# Side-chain swaps in a minibinder against a PadR family regulator

The target is a PadR family transcriptional regulator from Hungatella, or possibly one domain of it.

Target sequence: MKYNKELLKGTTPMLVLTLLSTKDMYGYEIIKKMEEISNYSLSVKQGSLYPILHNLEEDGCLVAYWEETNSDRKKKFYHITDLGLKKLDYLINEWNHYSESIYSVINRKKIYD

Starting design, a 79-residue helical minibinder: GVSPRELFRRIQSNREGRRAFSRLFRAFLRFKRGEVSLEEAAAEARRFRKHFSNPEDFRLFAAFMLSLAGLSDFPELAQ

Predicted structure:
Amino acid sequence: MKYNKELLKGTTPMLVLTLLSTKDMYGYEIIKKMEEISNYSLSVKQGSLYPILHNLEEDGCLVAYWEETNSDRKKKFYHITDLGLKKLDYLINEWNHYSESIYSVINRKKIYD
Amino acid sequence: GVSPRELFRRIQSNREGRRAFSRLFRAFLRFKRGEVSLEEAAAEARRFRKHFSNPEDFRLFAAFMLSLAGLSDFPELAQ
């Protein structure tokens, strides 16, 4: 099952911040966790994820740091900042209001006023 | 003086600075999670201080790092 790319693009920053609000993760871990939690209905490619992580870092929402998890590999971990938590709250509230508006039209409850 | 944002840019401008930043930031996060003691985190902060010729620049930047980690209530780690 694949969703429209524009829908995924618009919601991916909110989903990334949501995952990172639970613990620090590296890029592949974020992808894997997003798939698991959504029962594999959401799939974000690395090529789409890393530009989003970069933009969130530039905006001050994430802090990157390096950690050696295996003998030969360093992984770039991301930590959500207080600013990132505020942006997450804003994005969730925006999504909730947007979703309500969309459902009002789809359900047609207010058209026959 | 120099602002924490400018100090952050300077430290991130080379590999040694990025490595030093990551080491201290990890220690602060491990302290927050209860994985290392306050003294262990403070020792890492003292090692990081060597990258600064001006003690006030270190203090300001370490406080900035504590803020990023959500540890503003532990200013002793920025000494």

The starting site is a strand surface formed by target Val63, Tyr65, Trp66, Glu67 and His79, covered mainly by binder helix 2. All structures and effects on binding described here are computed, not measured in a laboratory. Each variant is built on the running best and compared with it, and every swap is in the binder.

## Helix 2 and the strand surface

Valine in place of both Phe21 and Ser22, with isoleucine in place of Arg33, is predicted to weaken binding greatly. The model finds no reliable pose. Phe21 had rested on target Val63, while Ser22 lay against target Tyr65 and Trp66 and hydrogen-bonded to the latter's backbone. Valine offers neither the ring nor the hydroxyl, though either loss is only a possible cause.

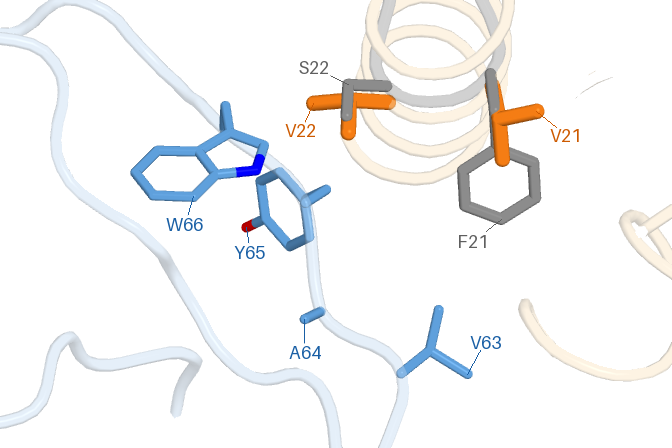
Valine in place of Phe21 and Ser22, overlaid on the earlier pose near target Val63, Tyr65 and Trp66, with old side chains gray, new ones orange and target residues blue. The close-ups each come from a single predicted structure, whose polar contacts are dashed; only those that persist from model to model count as bonds in the text.

Proline in place of Phe25, leucine in place of Arg26 and tyrosine in place of Leu29 are together predicted to be harmful. No dependable complex emerges. All three original residues touch target Tyr65, and Arg26 also bonds to the target Trp66 backbone. Proline may additionally distort helix 2.

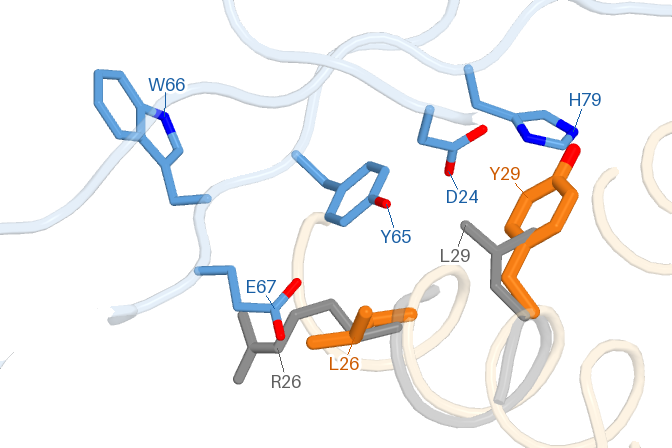
Leucine in place of Arg26 and tyrosine in place of Leu29, overlaid on the earlier pose near target Tyr65, Trp66, Glu67 and His79.

With tyrosine in place of Phe25, glutamate in place of Arg33 and phenylalanine in place of Leu68, the design is far less likely to bind, by the model. Its placement becomes uncertain. Phe25 had covered target Val63, Tyr65 and His79, and Leu68 also met that valine, so the larger replacements may crowd a shared patch.

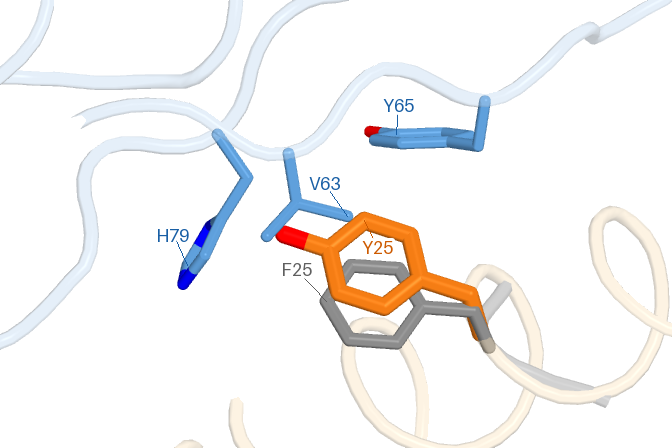
Tyrosine in place of Phe25, overlaid on the earlier pose beside target Val63, Tyr65 and His79.

## Helix 4 and the flanks of the site

Arginine in place of Ser67 is predicted to strengthen binding, and this variant becomes the running best. Neither side chain on helix 4 holds a steady contact with the target, so contacts do not explain the gain.

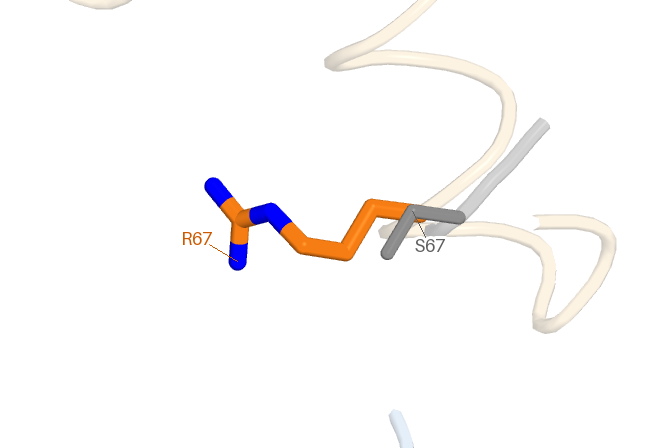
Arginine in place of Ser67, with no target residue near enough to draw.

Aspartate in place of Arg18 is predicted to be harmless but no real help, and is not kept. On helix 2, the arginine only grazes target Trp66, whereas aspartate hydrogen-bonds to it. A new bond at an edge may merely replace one with water.

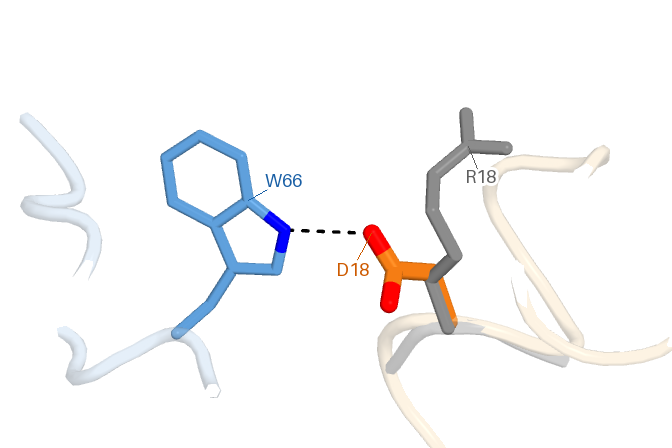
Aspartate in place of Arg18, beside target Trp66.

A variant with glycine in place of Arg15, proline in place of Phe25 and valine in place of Leu68 is predicted to bind much more weakly. The model cannot settle on a pose. Removing Arg15 should ease repulsion from target Lys74, but the other swaps shrink side chains that cover target Val63, and glycine and proline both suit helices poorly.

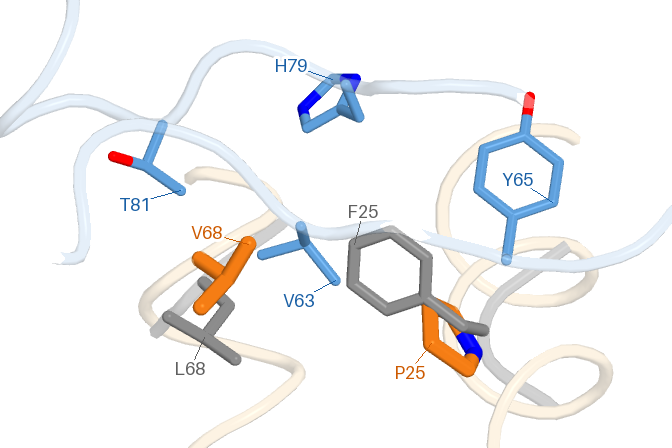
Proline in place of Phe25 and valine in place of Leu68, overlaid on the earlier pose near target Val63, Tyr65, His79 and Thr81.

Lysine in place of Arg9, tyrosine in place of Phe64 and glutamine in place of Leu68 are jointly predicted to be helpful, and all three enter the running best. Lys9 on helix 1 forms a salt bridge with target Glu58, and Tyr64 brushes target Gly60 and Thr81, where their predecessors had no steady contact. Position 68 gives up target Val63 to lie against Thr81 and hydrogen-bond with His79 and Asp82, reaching both backbone and side chain of the aspartate.

Binder Arg26 and Arg67 also gain salt bridges, to target Glu67 and Asp82 respectively, while binder Leu29 leaves target His79. Better pairing with the acidic border is a plausible reason, but no single swap can be credited.

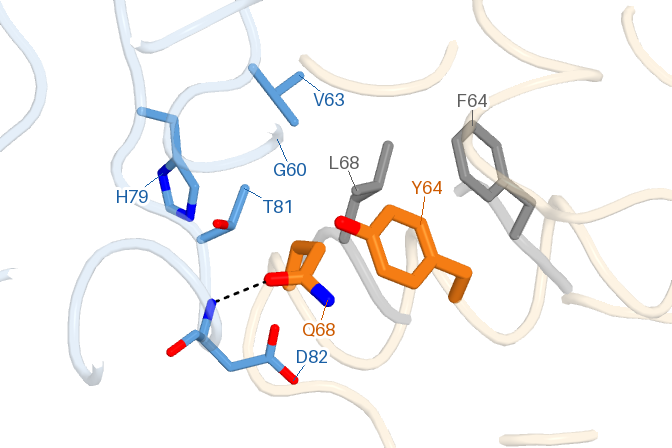
Glutamine in place of Leu68 and tyrosine in place of Phe64, near target Gly60, Val63, His79, Thr81 and Asp82.

## Helix 3 and the center of the interface

Tryptophan in place of His51 makes the design less likely to bind, by the model. This helix 3 position has no stable target contact before or after, leaving the loss unexplained.

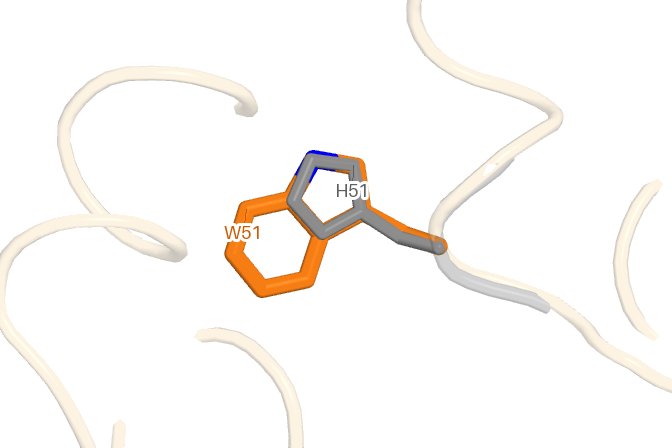
Tryptophan in place of His51, with no target residue within drawing range.

Leucine in place of Phe48 is predicted to be very harmful. No trustworthy pose remains, although Phe48, also on helix 3, had no lasting contact with the target. Its ring may support the binder's own fold.

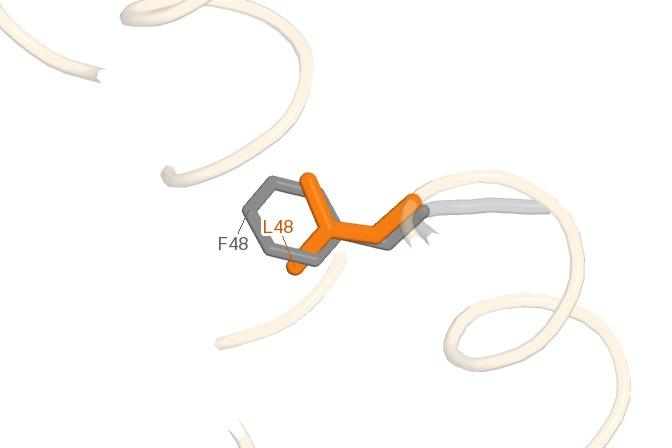
Leucine in place of Phe48, with no target residue close enough to show.

The model predicts much weaker binding with leucine in place of Phe25. This swap alone leaves the docking uncertain. Leucine is still hydrophobic, but probably cannot span target Val63, Tyr65 and His79 as the flat ring does. The earlier proline and tyrosine variants are consistent with a need for phenylalanine, although they carry other swaps.

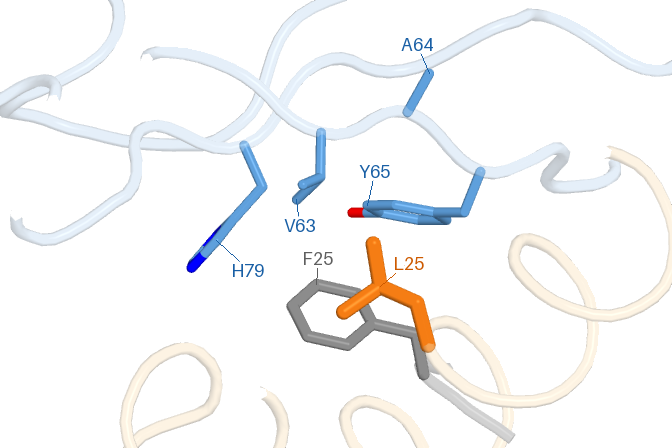
Leucine in place of Phe25, near target Val63, Tyr65 and His79.

## Helix 1 and the acidic border

Leucine in place of Arg5, valine in place of Leu7 and aspartate in place of Asn14 are predicted to weaken binding sharply. The complex is no longer modelled with confidence. Of the three, only Arg5 had steady target contacts, bonding to the Glu58 backbone and lying against Asp59 and Gly60. The other swaps could act through helix 1 and the following loop.

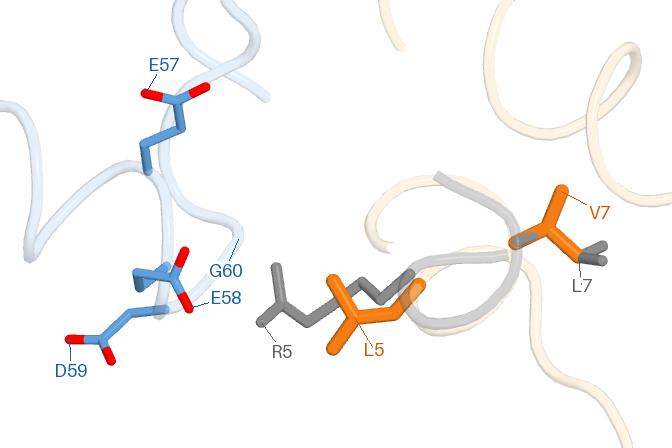
Leucine in place of Arg5 and valine in place of Leu7, overlaid on the earlier pose near target Glu58, Asp59 and Gly60.

The variant carrying valine in place of Gln12, leucine in place of Phe21 and arginine in place of Gln68 is far less likely to bind, by the model. It has no convincing pose. Gln12 only skimmed target Glu57 and Ala64, so likelier causes are losing the ring on target Val63 or the glutamine's bonds to target Asp82.

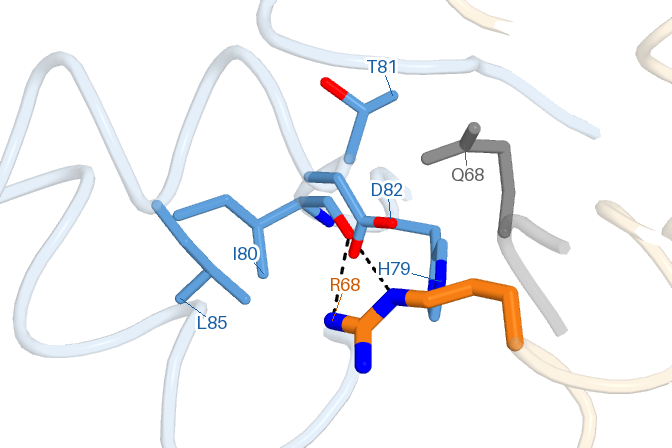
Arginine in place of Gln68, near target His79, Thr81 and Asp82.

Tyrosine in place of both Lys9 and Arg26, with glutamate in place of Arg19, is predicted to be harmful. Tyr9 rests on target Asp59, and the salt bridge to target Glu58 is gone. Tyr26 still meets target Tyr65 and Glu67, but lacks the arginine's salt bridge and its bond to the target Trp66 backbone. Position 19 stays out of steady contact. Binder Arg5 and Ser22 also lose their original backbone bonds, and the contacts gained elsewhere apparently do not compensate.

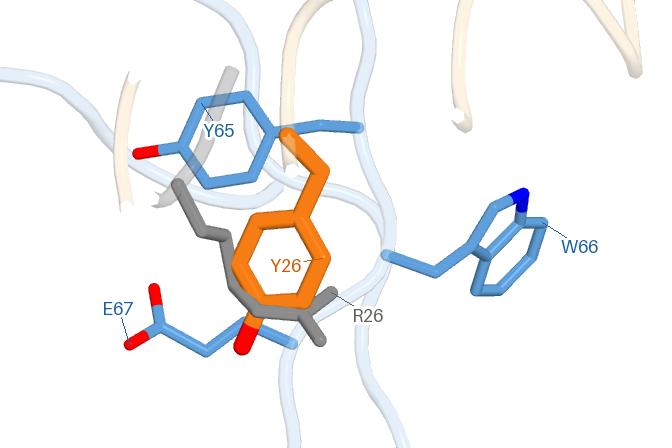
Tyrosine in place of Arg26, beside target Tyr65, Trp66 and Glu67.

Predicted binding weakens greatly with leucine in place of Arg5, isoleucine in place of Val36 and arginine in place of Leu60. Leu5 only grazes target Asp59 and Gly60, without the bond to the Glu58 backbone. Binder Lys9 loses its salt bridge, and binder Ser22 and Arg26 lose contacts with target Trp66. Positions 36 and 60 hold no steady target contact, but a charge replacing Leu60 could disturb the binder's packing.

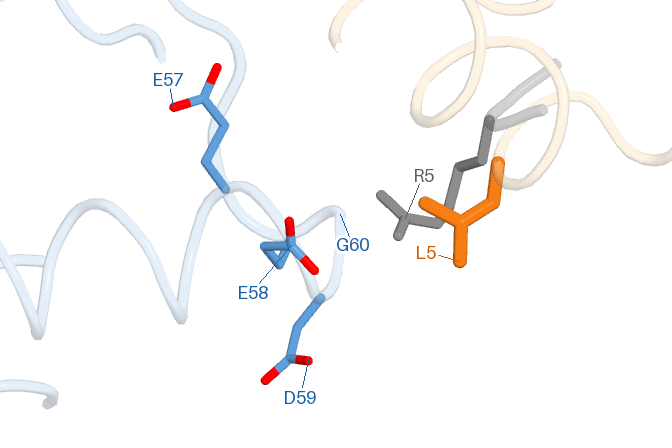
Leucine in place of Arg5, near target Glu58, Asp59 and Gly60.

Asparagine in place of Phe8, with lysine in place of both Arg26 and Gln68, is predicted to weaken binding. Lys26 preserves the arginine's contacts, while Asn8 loses a faint touch on target Val63. Lys68 turns to that valine and abandons target His79, Thr81 and Asp82. The salt bridges of binder Lys9 and Arg67 vanish too, suggesting that positive charge at 68 is no substitute for glutamine's hydrogen bonds.

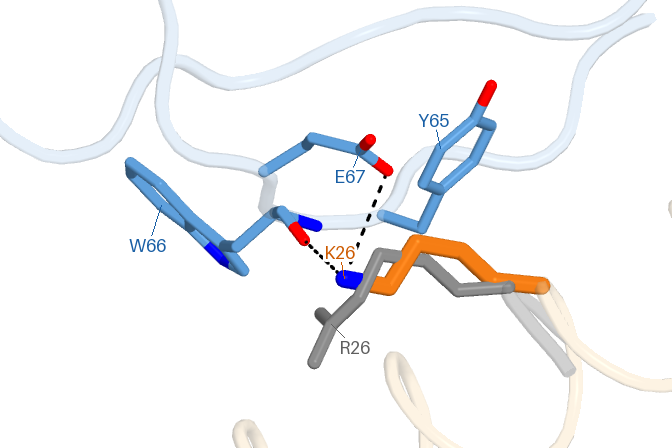
Lysine in place of Arg26, beside target Tyr65, Trp66 and Glu67.

Leucine in place of Phe8, glutamine in place of Asp73 and tyrosine in place of Phe74 are predicted to strengthen binding greatly, giving a new running best. Leu8 sits against target Val63, which the phenylalanine scarcely reached. Binder Gln12 gains a bond to the target Ala64 backbone, and binder Arg18 settles on target Trp66. Helix 1 may seat better, though loop positions 73 and 74 could contribute despite lacking steady target contacts.

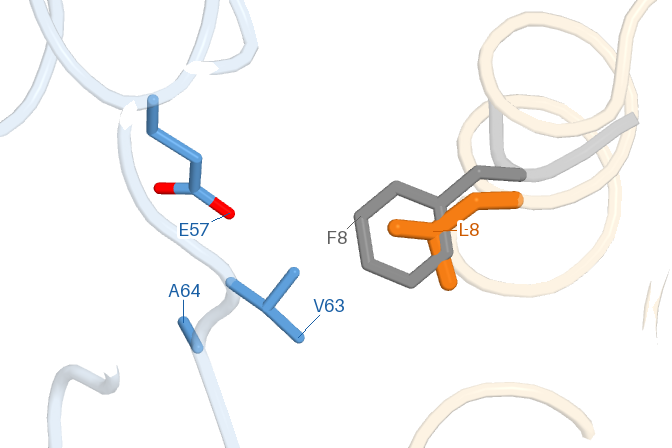
Leucine in place of Phe8, near target Glu57, Val63 and Ala64.

Leucine in place of Arg5, on its own, is predicted to leave binding about unchanged and is not carried forward. It keeps contact with target Gly60 but loses the bonds to the Glu58 and Asp59 backbones. Binder Lys9 picks up a bond to the target Glu58 backbone, perhaps compensating, while binder Leu8 leaves target Val63. The earlier losses involving Leu5 may therefore reflect the accompanying swaps or the different running best.

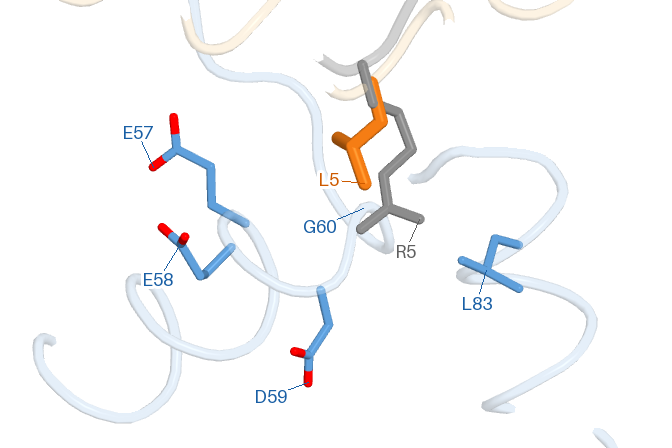
Leucine in place of Arg5, near target Glu58, Asp59, Gly60 and Leu83.

## The whole interface

The best design overall carries Leu8, Lys9, Tyr64, Arg67, Gln68, Gln73 and Tyr74. By the model, it is far more likely to bind than the starting design, and its interface is predicted with confidence.

Final design: GVSPRELLKRIQSNREGRRAFSRLFRAFLRFKRGEVSLEEAAAEARRFRKHFSNPEDFRLFAAYMLRQAGLSQYPELAQ

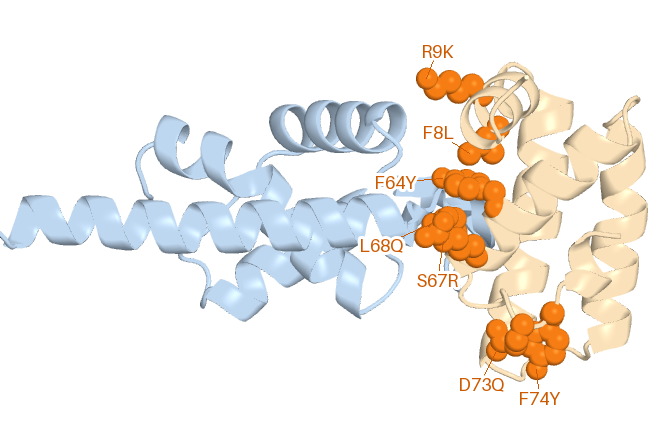
The final complex, with the target pale blue, the binder pale orange and side chains that differ from the start as orange spheres.

The predictions favor a hydrophobic center on target Val63, Tyr65 and His79. Binder Phe25 has the clearest support, with Phe21, Leu8 and Leu29 packing around it. Along the target strand, they favor side chains that hydrogen-bond to backbone: binder Gln12 to Ala64, and binder Ser22 and Arg26 to Trp66.

At the acidic border, the favored design pairs binder Lys9 with target Glu58 and binder Arg67 with target Asp82, and places a neutral glutamine at 68 to bond with target His79 and Asp82. Most of these preferences rest on combined swaps. Positions 5 and 18 appear more tolerant.

The predictions argue against a smaller side chain at 25, proline in helix 2, and variants with lysine or arginine at 68. They also favor leaving Phe48 and His51 alone, even though neither holds a steady contact with the target.